Mutating a minibinder against a SET domain-containing protein

The target is a SET domain-containing protein from Osteoglossocephalai.

Target sequence: MRPPRAKIKPKDEAVKFSSLGQDKDGFEVKFINSVKGRGVFSRCNYNKGDFLLEYRGDVVTKKEYENRTRLYHDALKVFLFEFRYNGQQLCIDAAREDGSLGRLVNDDHVSPNSKMRTIAVNGKPHLCLFAIKDIKPGEEITYNYGDSDWPWRVK

Starting binder sequence: SLEELEEQFRRFKRGYREEAAKYKERLRENPDDRELKREFLFLKARFIREKGWLKREIAAERARLQ

In silico complex, binder last:
């Protein structure tokens, strides 16, 4: 009897899909209501630690962040996720609609089921959501937007 | 359909106005409440994103029908 095939490690899966610029199957977008808008829901079981989705967007420096935020409505700065990579302060700008799912994942600062982590793909930083608890089909994917350094705090 | 999208857009705007009014009143009562400011900012961000998306969907549907 053959053993079950080894499951791809979560980080390796995240590298794969991030390098392809694609979202894996297993999620669906639903319109929740007039207040929340769209959200991303699981179609599969996921275990704690599993890779879910890339937070895809433009990686920008502090100077480019400042240039872009002059052009954006203040609220859209919420979609600029600030992080550190190799000693640099960087931001992923996911404010523009690009068809990817990670940018549609809603906030839950009370009981999120995923968390943003930085991964390196070909020497470049990508932000990816990983499950922090088991997720059942039909559950909405959420993370705490406050996990960012909050680029929307403007002096 | 175009009519359905336009009705969804109107409902979405109405829902935002109602919820935003609640946040504005609570902030008037507690103007230094940082968590409330954060929640209101997220509401605005979602509204702007989804309004932009619905406007583009409506424009695309109008273009398809011409």
């Amino acid at each position: 009897m053959r053993p079950p095939r080894a499951k791809i490690k979560p980080k390796d899966e995240a590298v794969k899909f991030s390098s392809l610029g694609q979202d894996k199957d297993g999620f669906e977008v639903k319109f929740i209501n007039s207040v929340k808008g769209r959200g991303v829901f699981s179609r599969c079981n996921y275990n704690k630690g599993d890779f879910l989705l890339e937070y895809r967007g433009d990686v920008v420096t502090k100077k480019e962040y400042e240039n872009r935020t002059r052009l954006y409505h203040d609220a859209l700065k919420v979609f600029l996720f600030e992080f550190r990579y190799n000693g640099q302060q960087l931001c992923i700008d996911a404010a523009r609609e690009d068809g990817s799912l990670g940018r549609l994942v809603n906030d839950d600062h009370v009981s999120p089921n995923s968390k943003m982590r930085t991964i390196a793909v070909n020497g470049k930083p990508h932000l990816c959501l990983f499950a922090i608890k088991d997720i059942k089909p039909g559950e909405e994917i959420t993370y705490n937007y406050g996990d960012s350094d909050w680029p929307w705090r403007v002096k | 359909s175009l009519e359905e999208l336009e009705e969804q857009f109107r409902r979405f705007k109405r829902g935002y106005r109602e919820e935003a009014a609640k946040y504005k009143e609570r902030l008037r009562e507690n103007p230094d409440d940082r968590e409330l400011k954060r929640e209101f900012l997220f509401l605005k961000a979602r509204f702007i994103r989804e309004k932009g998306w619905l406007k583009r969907e409506i424009a695309a549907e109008r273009a398809r029908l011409q």

All structures and effects described here come from computation, not from experiment.

Binding is evaluated for p.Arg46Tyr, which is predicted to hurt it greatly. In the starting binder, our first baseline, Arg46 on helix 2 rests against target Lys36. The mutant cannot be placed reliably on the target, so there are no new contacts to explain the loss, and the mutation is dropped.

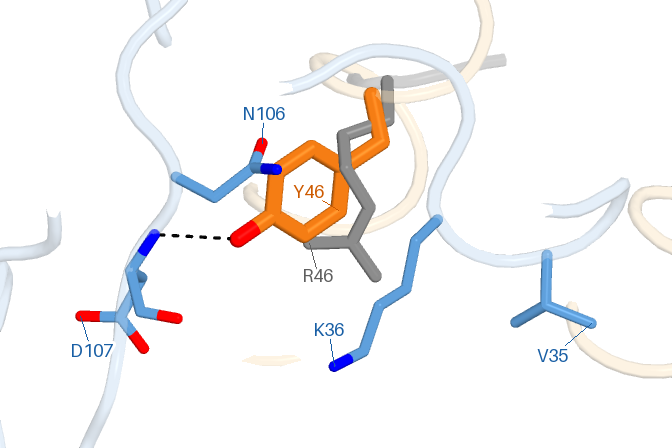
The p.Arg46Tyr site, with the old side chain in gray, the new one in orange, and target Val35, Lys36, Asn106 and Asp107 in blue. Here and below, any dashes link polar atoms that lie close in one sampled model; the discussion ignores those that don't recur across predictions.

The modelled interface for p.Lys44Gln is likely about as good as the baseline's. Lysine and glutamine at this helix 2 position both only graze target Ala75, which suggests that the charge matters little. The baseline stays.

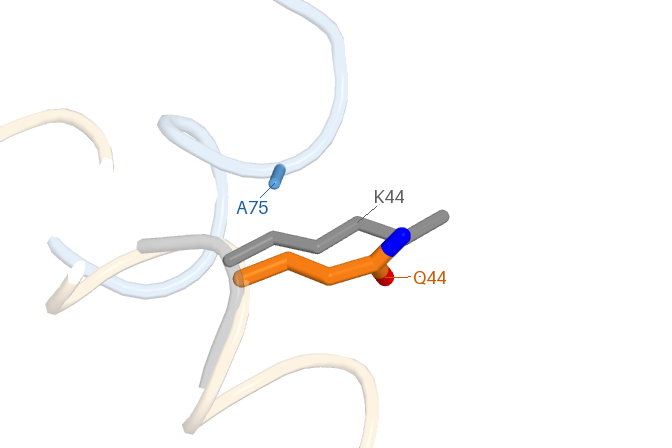
The p.Lys44Gln site beside target Ala75.

Once p.Arg38Tyr + p.Leu41Ala is introduced on helix 2, predicted binding becomes weaker. Binder Arg38 forms a salt bridge with target Asp107 and hydrogen bonds with His109 and Asn144, which tyrosine trades for bonds to the backbone of target Tyr145 and Gly146. Alanine gives up the leucine's hydrophobic contact with target Ala75, Val78 and Trp150. Either change could be responsible, and neither is kept.

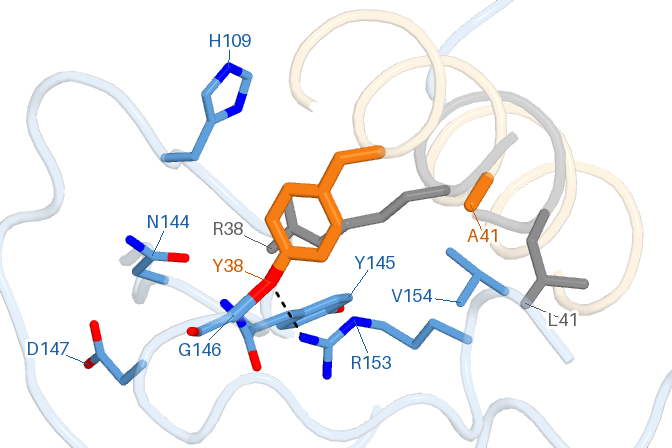
The p.Arg38Tyr + p.Leu41Ala sites, with target residues including His109, Asn144, Tyr145 and Gly146.

For p.Glu39Ser + p.Arg49Tyr, predicted affinity is far lower than the baseline's. On helix 2, Glu39 touches target His109, while Arg49 lies against target Phe79 and Leu104 and bonds to the backbone of Arg103. A rigid ring may fit poorly there, but the design yields no trustworthy complex to check, and both mutations are discarded.

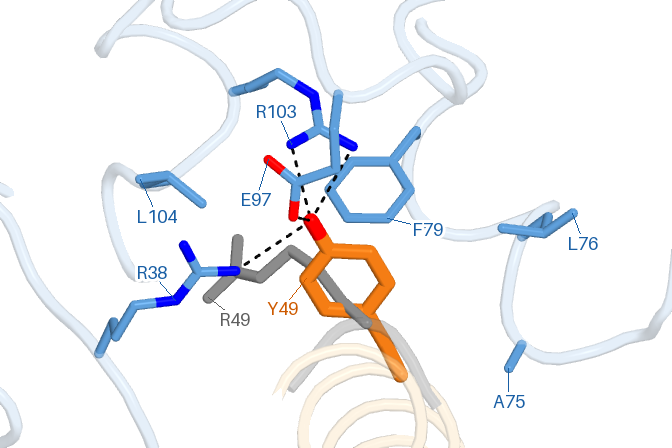
The p.Arg49Tyr site among target Arg38, Phe79, Arg103 and Leu104.

Evaluating p.Glu19Ile + p.Glu35Leu shows a large loss of computed binding. Glu19 on helix 1 contacts target Val35, and Glu35 on helix 2 makes a hydrogen bond to target His109 that a leucine side chain cannot. The mutant's placement is uncertain, leaving the cause open. The baseline stands.

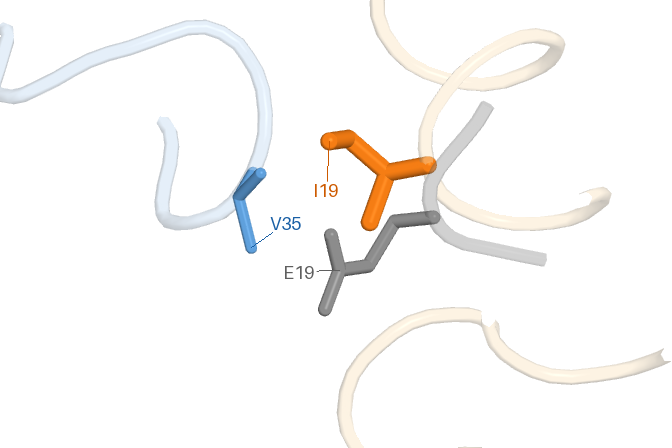
The p.Glu19Ile site next to target Val35.

The predicted interface for p.Glu19Lys + p.Leu43Gly is likely far worse than the baseline's. Both original residues meet target Val35, Leu43 only lightly. Lysine reverses a charge and glycine may destabilize helix 2, but no dependable binding mode emerges to support either explanation. The pair is dropped.

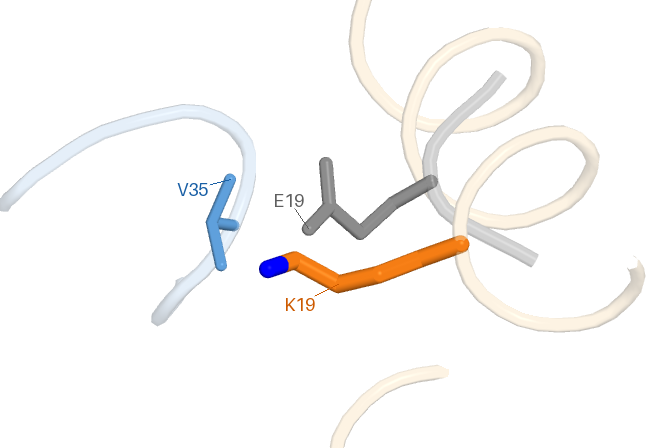
The p.Glu19Lys site with target Val35.

With p.Phe42Val + p.Glu50Asp on helix 2, the binder is expected to bind more tightly. Phe42 contacts target Val78, Asp107, Tyr145 and Trp152, whereas valine keeps only Tyr145. Aspartate preserves the glutamate's salt bridge and backbone hydrogen bond with target Arg38, and binder Phe12 now reaches target Gly37. Smaller side chains may let the helix settle better, though this design does not separate their effects. It becomes the baseline.

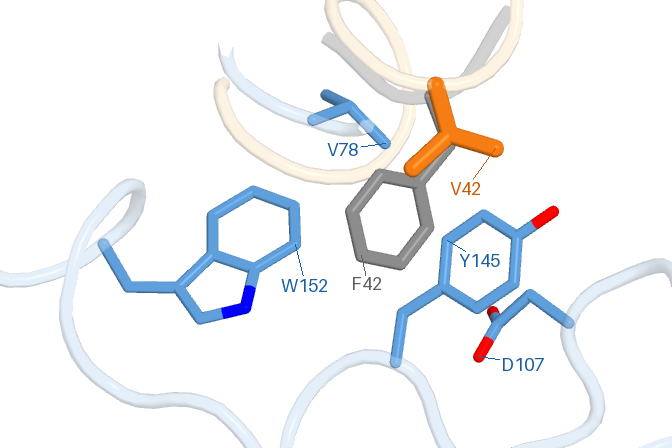
The p.Phe42Val site with target Val78, Asp107, Tyr145 and Trp152.

Variant p.Ala45Lys has lower predicted affinity than the new baseline. Ala45, midway along helix 2, nestles against target Ala75, Val78 and Phe79, and lysine retains only Val78. A charge with no polar partner in this hydrophobic patch is a plausible cost. The baseline is unchanged.

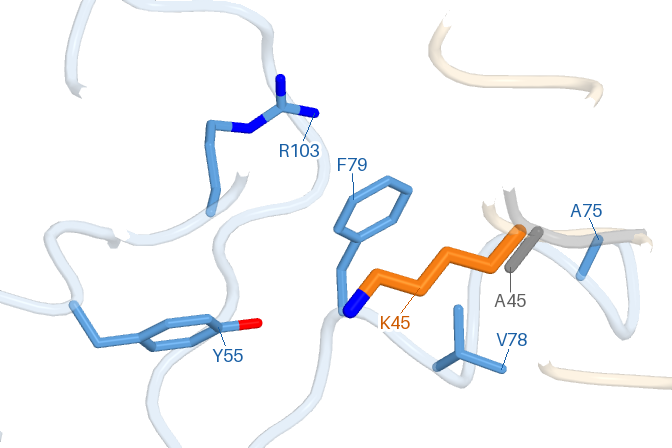
The p.Ala45Lys site with target Tyr55, Ala75, Val78, Phe79 and Arg103.

Binding is evaluated for p.Arg11Asp + p.Arg46Tyr, which is predicted to help. Position 11 on helix 1 only brushes target Ser34 with either residue. Tyr46 keeps the contact with target Lys36, adds Asn106 and Tyr145, and hydrogen-bonds to the backbone of Asp107. The same tyrosine is very harmful in the starting binder, so perhaps the smaller Val42 and Asp50, each a helical turn away, make room for it. Asp11 may also contribute. Both mutations are carried forward.

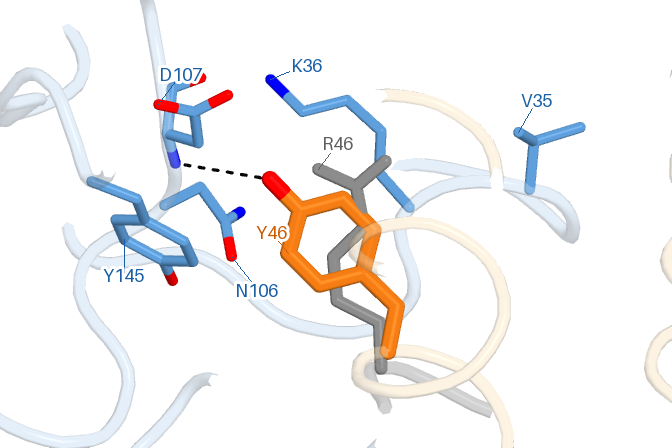
The p.Arg46Tyr site with target Lys36, Asn106, Asp107 and Tyr145.

The computed interface for p.Glu25Ala + p.Tyr46Arg is likely worse than the baseline's. Position 25 on helix 1 has no lasting target contact either way. The restored arginine loses the bond to target Asp107 and merely skims Lys36, Phe79 and Asn106. This points to the tyrosine's value without isolating it, and the baseline stays.

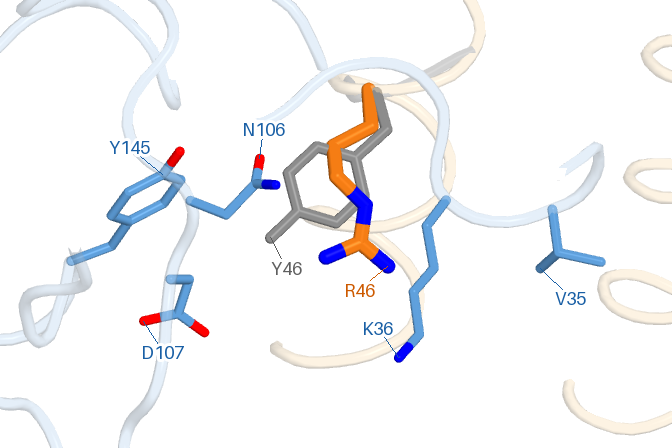
The p.Tyr46Arg site with target Lys36, Asn106, Asp107 and Tyr145.

Once p.Arg38Tyr is introduced alone, modelled binding is neither clearly tighter nor weaker. Tyrosine replaces the salt bridge to target Asp107 with a hydrogen bond, stays against His109 and bonds to the backbone of Gly146. This apparently even trade casts suspicion on p.Leu41Ala in the earlier pair, although the baseline has since changed. The binder keeps Arg38.

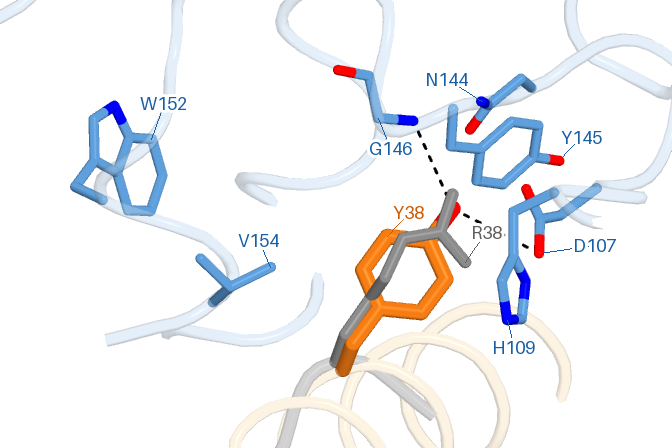
The p.Arg38Tyr site with target Asp107, His109, Asn144 and Gly146.

For p.Lys44Gln on the present baseline, predicted affinity is similar. Glutamine makes glancing contact with target His73 as well as Ala75, so the position again appears peripheral. Lys44 stays.

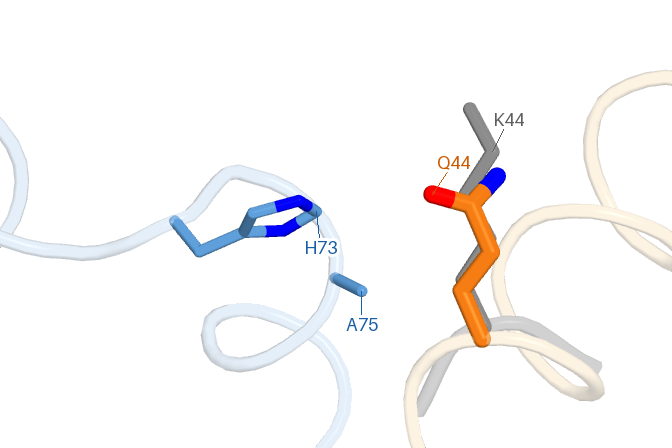
The p.Lys44Gln site near target His73 and Ala75.

Evaluation of p.Asp50Glu predicts that it hurts binding. Glutamate keeps the salt bridge and backbone bond with target Arg38 and even adds contact with Gly37, so the contacts do not explain the loss. This single reversal does show that the shorter acid is preferred in this baseline, and Asp50 is retained.

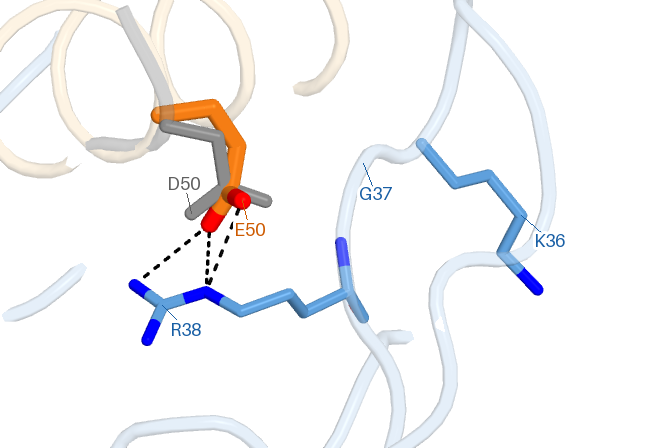
The p.Asp50Glu site with target Lys36, Gly37 and Arg38.

The modelled interface for p.Asp11Asn + p.Trp53Asp is likely much worse than the baseline's. Asn11 loses only a faint touch on target Ser34. Trp53 on helix 2 lies against target Phe31 and Arg38, whereas aspartate leaves Phe31 and forms salt bridges with target Arg38 and Arg103. Binder Phe12 also loses target Phe31. The new charge pairs seem not to repay the lost aromatic packing, though the two mutations are not separated. Neither is kept.

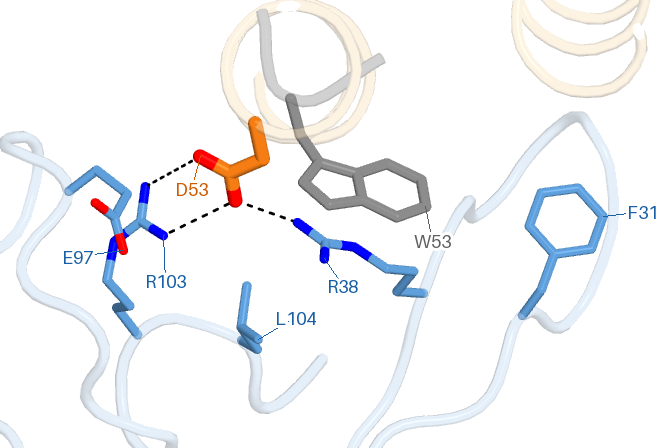
The p.Trp53Asp site with target Phe31, Arg38, Glu97 and Arg103.

Once p.Ala45Lys is introduced into this baseline, the binder is predicted to bind more tightly. Lysine gives up the alanine's contact with target Ala75, but now lies along Val78, Phe79 and Tyr145 and hydrogen-bonds to Tyr145. The baseline has gained Asp11 and Tyr46 since this mutation was first tried, and the adjacent tyrosine may help steer the amine toward a polar partner. Lys45 is carried forward.

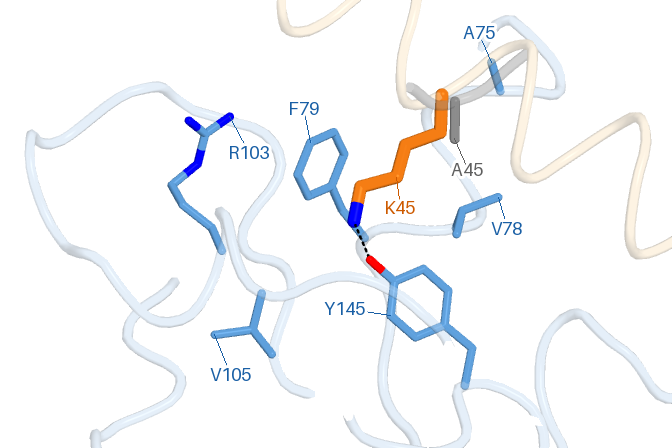
The p.Ala45Lys site with target Ala75, Val78, Phe79 and Tyr145.

Variant p.Phe12Thr has far lower computed affinity than the baseline. Phe12 on helix 1 covers target Phe31, Ser34 and Gly37, while threonine scarcely reaches Ser34, and binder Gln8 also loses target Phe31. The large ring probably anchors this helix, and it is retained.

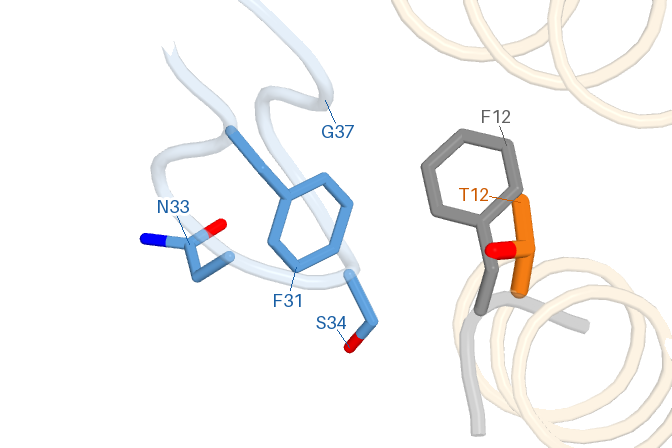
The p.Phe12Thr site with target Phe31, Asn33, Ser34 and Gly37.

The best design overall carries p.Arg11Asp + p.Phe42Val + p.Ala45Lys + p.Arg46Tyr + p.Glu50Asp. Its interface is modelled with confidence, and it is predicted to bind far better than the starting binder.

Final binder sequence: SLEELEEQFRDFKRGYREEAAKYKERLRENPDDRELKREFLVLKKYFIRDKGWLKREIAAERARLQ

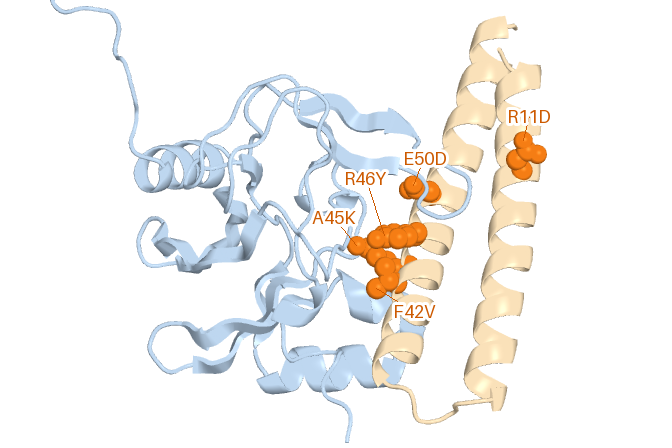
The whole final complex, with the target in pale blue, the binder in pale orange and the side chains that differ from the start as orange spheres.

Against this target, the predictions favor aromatic residues at binder position 12 and probably 53, both meeting target Phe31, and a short acid at 50 to pair with target Arg38. In the middle of helix 2 they favor a combination: a small hydrophobic residue at 42, a tyrosine at 46 bonding to the backbone of target Asp107, and a lysine at 45 reaching target Tyr145. Binder position 38 accepts arginine or tyrosine, and 44 accepts lysine or glutamine. Binder Glu19, Glu35, Glu39, Leu41, Leu43 and Arg49 are safest left alone, though that evidence comes only from paired mutations. The predictions disfavor replacing the aromatic anchors with small polar residues, lengthening the acid at 50, and adding Tyr46 or Lys45 without the neighbors that appear to accommodate them.